Changing a nanobody against a Poribacteria protein

The target is a FlgD/Vpr Ig-like domain-containing protein from a Poribacteria bacterium: MDKIQALDSANLKPDSLTCQPRVFSPKGNAFSTHTTISFTLDQPANVSVKVYNVAGQLVEWMAQQQTFSSGKQAIRWNGRDSDGEVVATGLYIVTVTVGDQRQDKVVNVWNH

The starting nanobody, numbered sequentially rather than by an antibody scheme, is: DVQLVESGGGLVQAGGSLRVSCAASGRGAYFKVEGWFRQAPGKEREFVAAIQWYLEKTYYADSVKGRFTISRDSAKNTVYLQMNSLKPEDTAVYYCAANRRPFSQFYDSANSYDYWGQGTQVTVSS

All structures and outcomes here are computed predictions about the interface, not measurements.

Step 1. With the starting nanobody as the reference, what does Y30I/P102N/F103D do?

Prediction: It is damaging, leaving no reliable pose. In the reference, CDR1's Tyr30 hydrogen-bonds to target Asn78 and rests against Asp83 and Gly84. In CDR3, Pro102 lies against target Trp61 and Gln64, while Phe103 touches Gln66 and pairs its backbone with Gln64. No single change can be blamed.

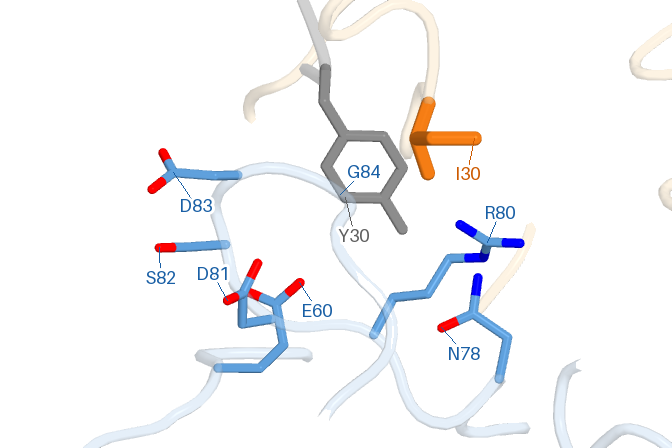
Y30I near target Asn78, Asp83 and Gly84, with the old side chain gray, the new one orange and target residues blue. In every panel, a dashed line is a polar contact in that particular model; the text follows the consensus of the predictions, so the two can differ.

Step 2. How does K32Y/Y54K/P102Q fare?

Prediction: Affinity decreases, and the pose is uncertain. CDR1's Lys32 forms a salt bridge with target Glu60, which tyrosine cannot reproduce. CDR2's Tyr54 hydrogen-bonds to the same glutamate and packs against target Met62 and Ile75. Losing either, or Pro102, could be responsible.

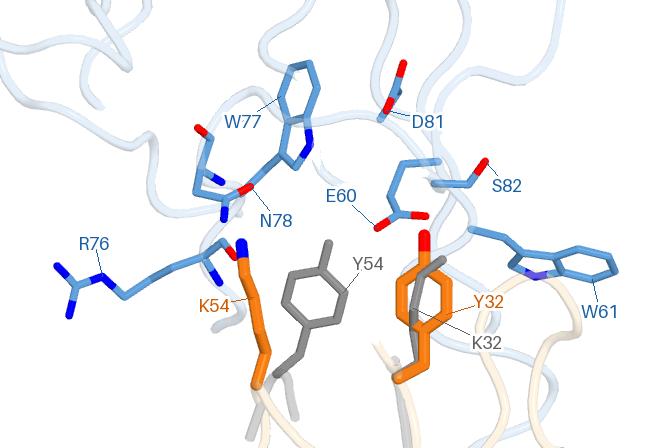
Y54K and K32Y near target Glu60 and Trp77, with the variant overlaid on the reference pose.

Step 3. What follows from Y30R/Y54W/P102F?

Prediction: The complex is destabilized, with no dependable placement. Tryptophan keeps position 54 aromatic but lacks the hydroxyl suited to target Glu60. The changes at Tyr30 and Pro102 obscure its share.

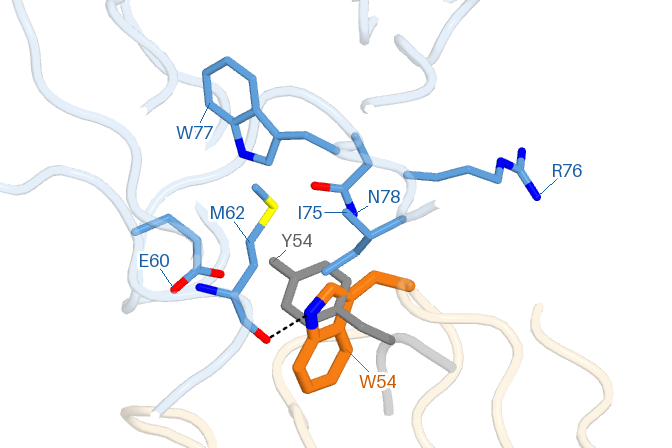
Y54W near target Glu60, Met62 and Ile75.

Step 4. What about P102V alone?

Prediction: This change is damaging, and the binder's position becomes unclear. Valine is also small and nonpolar, so proline may offer something more, perhaps a ring that shapes CDR3 against target Trp61 and Gln64.

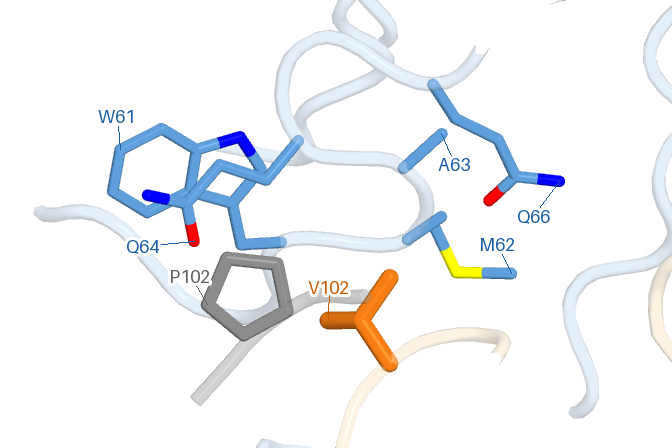
P102V near target Trp61 and Gln64.

Step 5. And Y54M alone?

Prediction: Affinity falls, without a trustworthy pose. Methionine could suit the nonpolar target residues Met62 and Ile75, but cannot replace the hydrogen bond to Glu60. The site probably favors tyrosine's combination of flat ring and hydroxyl.

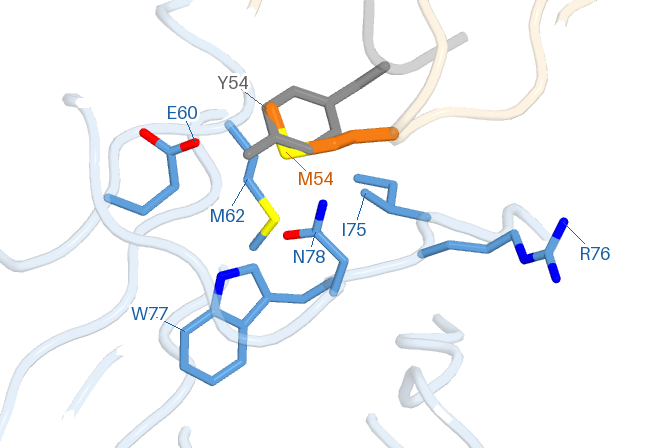
Y54M near target Glu60, Met62 and Ile75.

Step 6. What is the effect of Y30A/K32A?

Prediction: It strongly destabilizes the complex, and no convincing pose emerges. Alanines can supply neither Tyr30's hydrogen bond to target Asn78 nor Lys32's salt bridge with Glu60, suggesting that at least one of these side chains matters greatly.

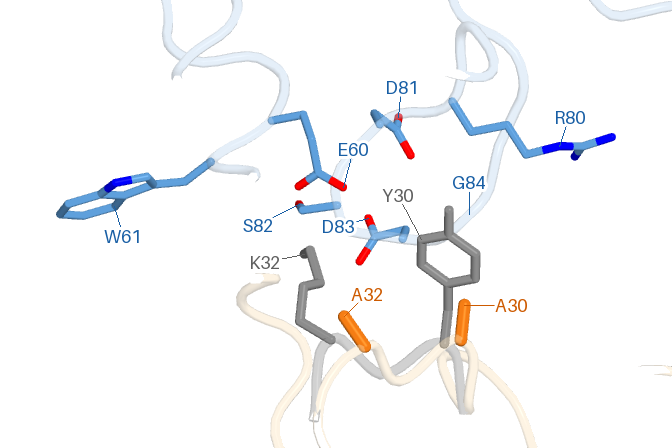
Y30A and K32A near target Glu60, Asp83 and Gly84, with the variant overlaid on the reference pose.

Step 7. How does Y30W/Y54D/F103M compare?

Prediction: The combination is damaging and its pose unresolved. Aspartate at 54 would bring negative charge toward target Glu60, a plausible penalty, though the replacements of Tyr30 and Phe103 may contribute.

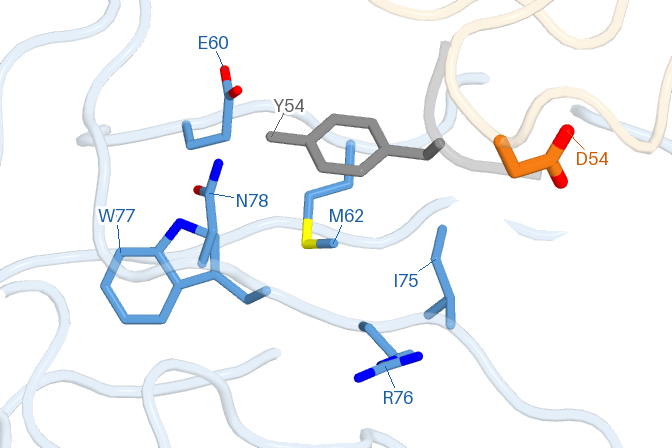
Y54D near target Glu60, Met62 and Ile75, with the variant overlaid on the reference pose.

Step 8. What does G28R/K57R do?

Prediction: Affinity increases. Gly28 in CDR1 has no lasting contact, whereas arginine lies against target Asp83 and forms a salt bridge, complementing that acidic loop. In CDR2, Lys57 only grazes target Thr67, but arginine hydrogen-bonds to its backbone. Either or both may explain the gain, which comes despite Phe103 losing its backbone bond to target Gln64. This variant becomes the reference.

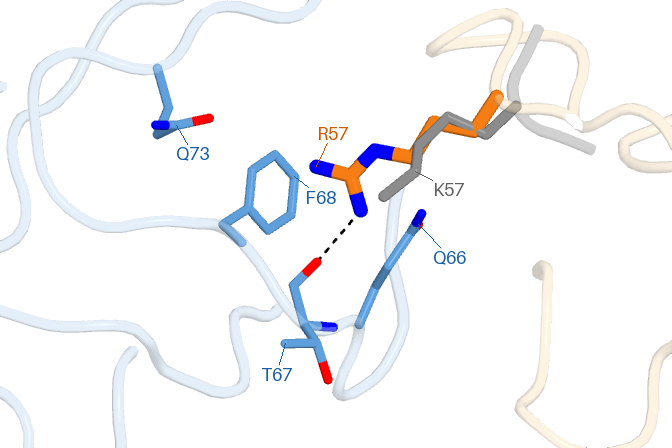
K57R near target Gln66, Thr67 and Phe68.

Step 9. What about Q105N, in CDR3?

Prediction: The change is advantageous. Gln105 has no consistent partner, while asparagine hydrogen-bonds to target Thr67 and rests against Lys3. The shorter side chain seems to place the same amide group better. Asn105 is carried forward.

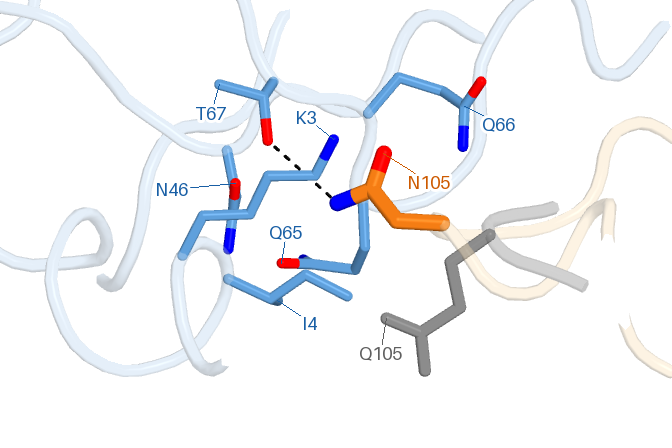
Q105N near target Lys3, Gln66 and Thr67.

Step 10. What follows from Y54I/L55Y/S104V?

Prediction: Affinity drops sharply, and the pose is in doubt. Besides removing Tyr54, this enlarges CDR2's Leu55, which fits against target Gln66, Phe68 and Ile75. It also puts a branched residue in place of CDR3's Ser104, whose backbone pairs with target Gln64. Their individual costs are unknown.

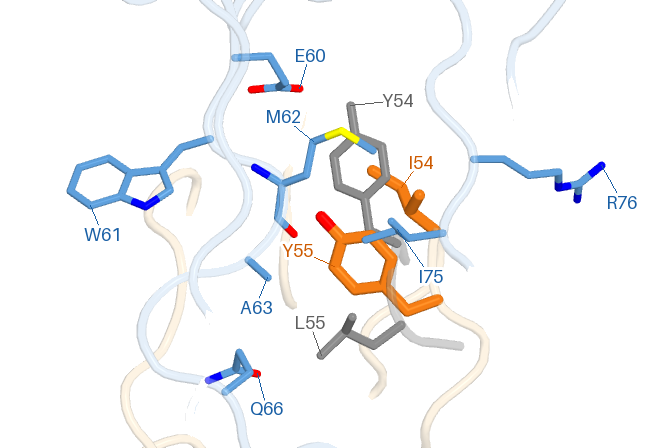
L55Y and Y54I near target Glu60, Met62 and Ile75, with the variant overlaid on the reference pose.

Step 11. How does W53S/S104G/S112K fare?

Prediction: It greatly stabilizes the complex. Gly104 keeps the backbone bond to target Gln64 but gives up serine's packing against Gln65, and Asn105 gains a hydrogen bond to target Gln66. CDR2's Trp53 only brushes target Asn78, and neither Ser53 nor CDR3's residue 112, old or new, makes steady contact. Glycine may let CDR3 settle better, but the contacts hardly explain so large a gain. All three changes enter the reference.

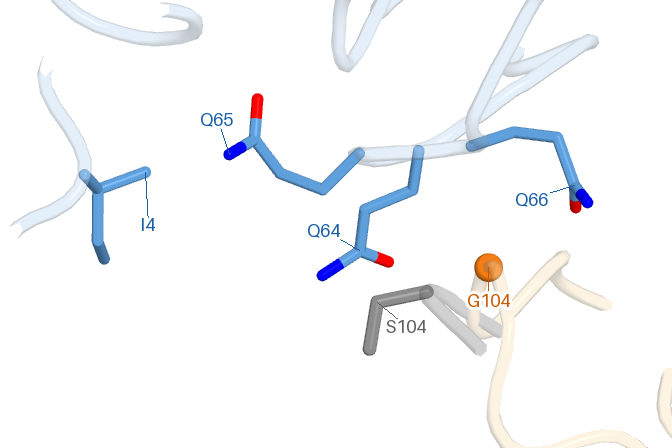
S104G near target Gln64, Gln65 and Gln66.

Step 12. What is the effect of Y59L/P102Q?

Prediction: The pair is severely damaging. Leucine loses the hydrogen bond from CDR2's Tyr59 to target Gln66. Gln102 bonds to Gln66 but abandons proline's packing against target Trp61, Ala63 and Gln64. Binder residues 103 and 104 gain contacts, while Lys32 and Tyr54 lose some, so new hydrogen bonds evidently need not compensate.

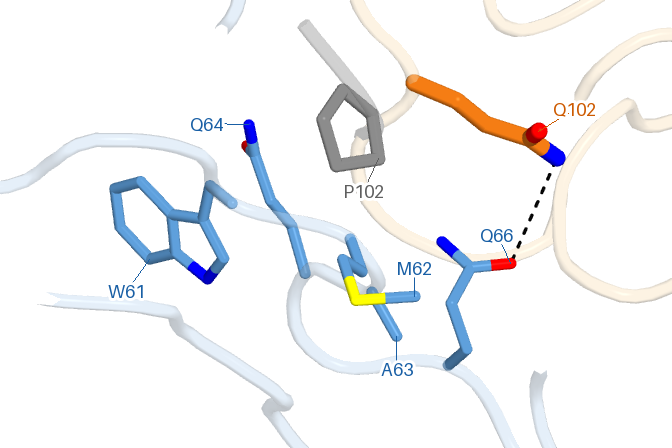
P102Q near target Trp61, Gln64 and Gln66.

Step 13. What does R27H/Y30I do in CDR1?

Prediction: Affinity declines. Arg27 only skims target Asp83, and histidine has no regular contact. Ile30 still touches Asp83 but loses tyrosine's hydrogen bond to target Asn78 and its packing against Arg80 and Gly84, the likelier cause. Lys32's bond to the target Ser82 backbone also goes, as does Glu56's salt bridge with target Arg76.

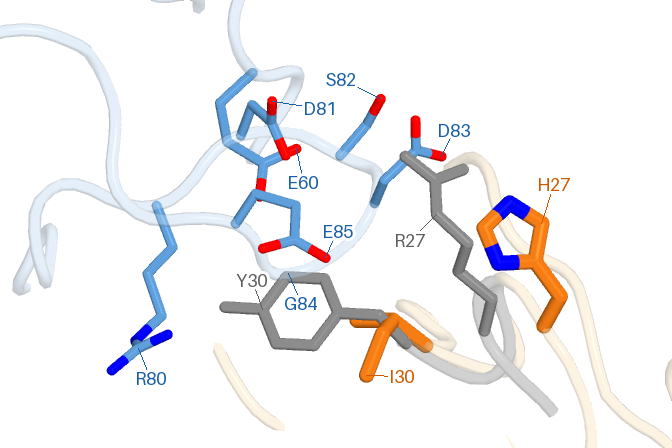
Y30I and R27H near target Arg80, Asp83 and Gly84.

Step 14. How does Y54N/F103W compare?

Prediction: The complex is strongly destabilized. Asn54 pairs its backbone with target Arg76 but forfeits tyrosine's bond to Glu60 and its packing against Glu60, Met62, Ile75 and Trp77. Trp103 hydrogen-bonds to target Gln64, which Phe103 now only grazes, and the binder's Arg57 and Asn105 gain contacts. Given Y54M, losing the tyrosine probably outweighs these additions.

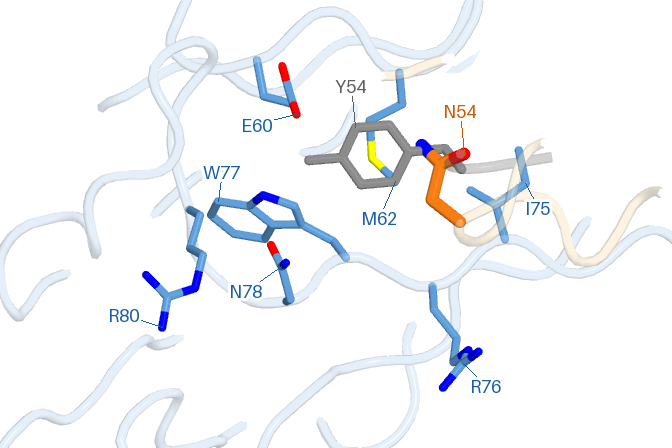
Y54N near target Glu60, Ile75, Arg76 and Trp77.

Step 15. What about Y30N/Q52D/F103K?

Prediction: Affinity decreases greatly. Asn30 scarcely reaches target Asn78 and Arg80, Asp52 loses the hydrogen bond from CDR2's Gln52 to target Gln66, and Lys103 finds no stable partner. The binder's Tyr107 gains a bond to Gln66, but Lys32 and Arg100 both release the target Ser82 backbone. The shorter side chains at 30 and 52 may simply lack reach.

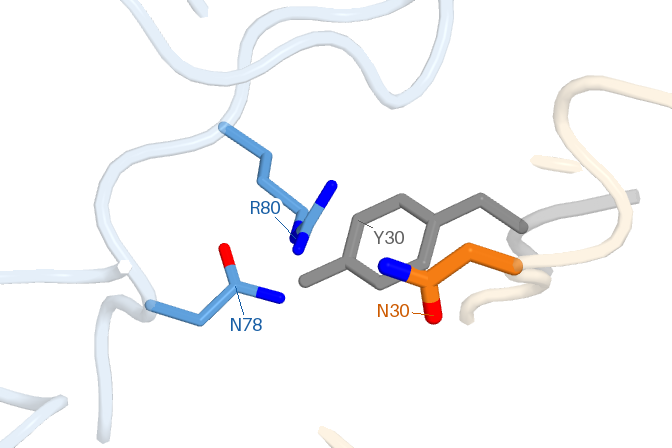
Y30N near target Asn78 and Arg80, with the reference binder overlaid on the new pose.

Step 16. What follows from K32H?

Prediction: It is damaging. Histidine still touches and hydrogen-bonds to target Glu60, but lysine's salt bridge and its bond to the Ser82 backbone disappear, along with Arg101's packing against target Trp61. Being shorter and mostly uncharged, histidine appears only a partial substitute.

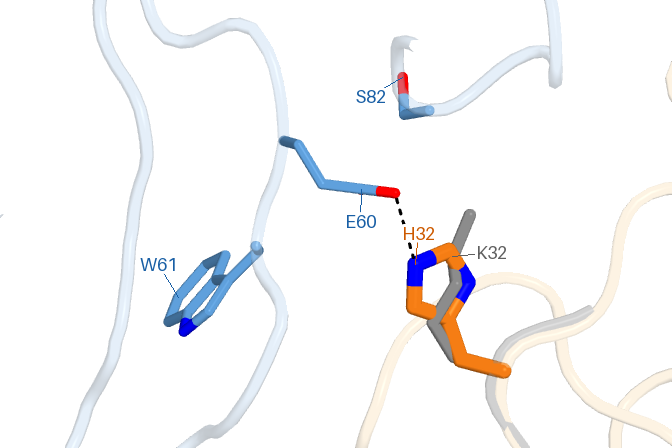
K32H near target Glu60, Trp61 and Ser82.

Step 17. How does N105T fare?

Prediction: Affinity falls steeply. Asn105 hydrogen-bonds to target Gln66 and Thr67, including the latter's backbone, whereas threonine merely rests against Lys3. Tyr54 also leaves target Trp77, and Glu56 loses target Arg76. Since glutamine does worse here too, both the amide and its reach seem to matter.

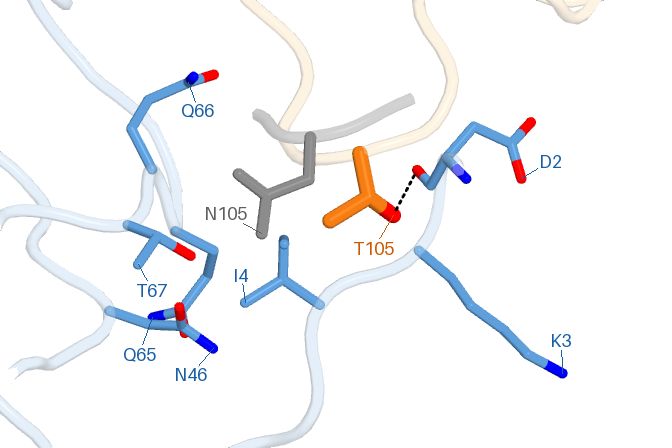
N105T near target Lys3, Gln66 and Thr67.

Step 18. What does Y30R/Q52L/R100I do?

Prediction: The combination is highly damaging. Arg30 trades tyrosine's contacts for a salt bridge with target Glu60 and a backbone bond with Ser82, while Leu52 cannot keep the hydrogen bond to target Gln66. Replacing CDR3's Arg100 with nonpolar isoleucine removes its salt bridge with target Asp83 and its bond to the Ser82 backbone. These losses probably outweigh the gains, though none is tested alone.

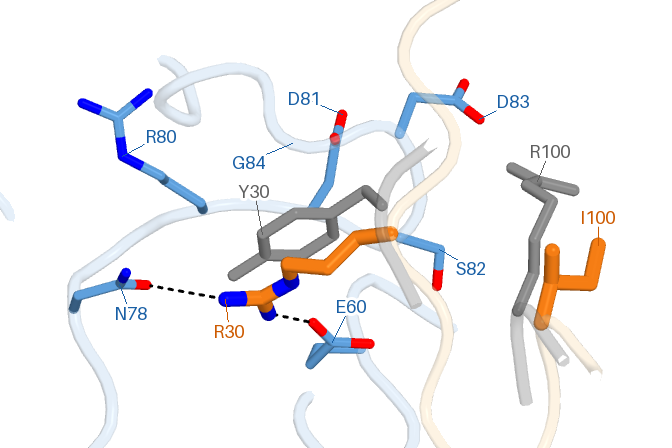
Y30R and R100I near target Glu60, Ser82 and Asp83.

Step 19. What is the effect of K32N?

Prediction: It greatly destabilizes the complex. Short, neutral asparagine only brushes target Glu60 and Trp61, losing lysine's salt bridge and its bond to Ser82. Tyr30 also loses target Asn78 and Asp83, and Arg100 loses target Ser82, suggesting that Lys32 helps hold its neighbors against this loop.

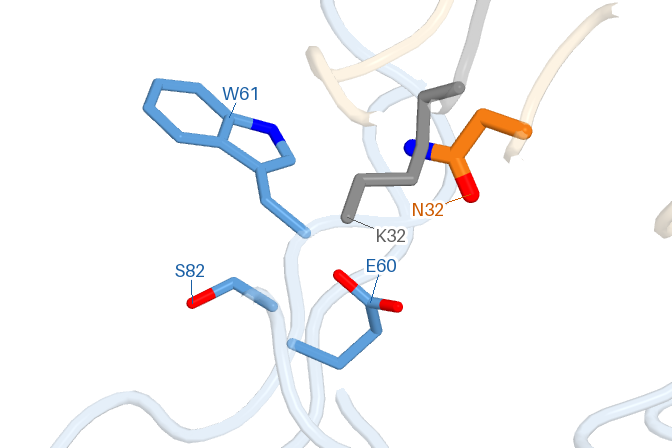
K32N near target Glu60, Trp61 and Ser82.

The best design overall is the reference from step 11, carrying G28R/W53S/K57R/S104G/Q105N/S112K. Its modelled interface is confident, and its predicted affinity is far above that of the start.

Its sequence is: DVQLVESGGGLVQAGGSLRVSCAASGRRAYFKVEGWFRQAPGKEREFVAAIQSYLERTYYADSVKGRFTISRDSAKNTVYLQMNSLKPEDTAVYYCAANRRPFGNFYDSANKYDYWGQGTQVTVSS

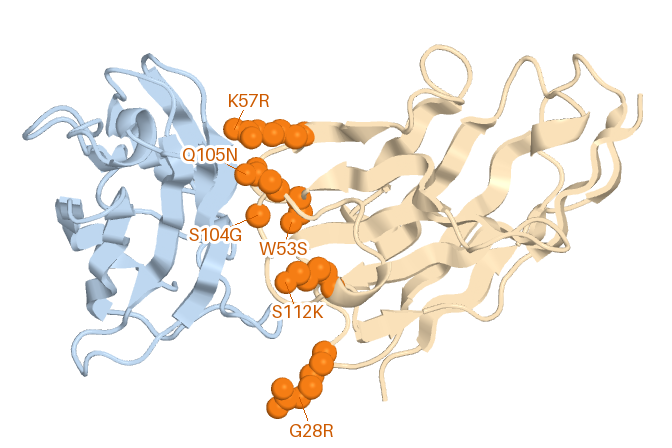
The whole final complex, with the target pale blue, the binder pale orange and side chains that differ from the start as orange spheres.

Around the target's acidic Glu60 and Asp83, the predictions favor long, positively charged binder side chains. Lys32 has the clearest support, with Arg28 and Arg100 tested only alongside other changes. They also favor rings bearing a hydroxyl: Tyr54 bonds to target Glu60 while covering Met62, Ile75 and Trp77, and Tyr30 lies along the loop from Asn78 to Gly84. Nonpolar Leu55 meets target Phe68 and Ile75, and Glu56 complements target Arg76.

Along the target strand from Trp61 to Thr67, the predictions favor proline at binder position 102, a backbone bond from 104, and asparagine's short amide at 105. The binder's Gln52, Arg57 and Tyr59 supply further hydrogen bonds there. The predictions argue against removing the charge at 32, replacing Tyr54, Pro102 or Asn105 and, less directly, replacing Tyr30 or trading established packing for a new hydrogen bond.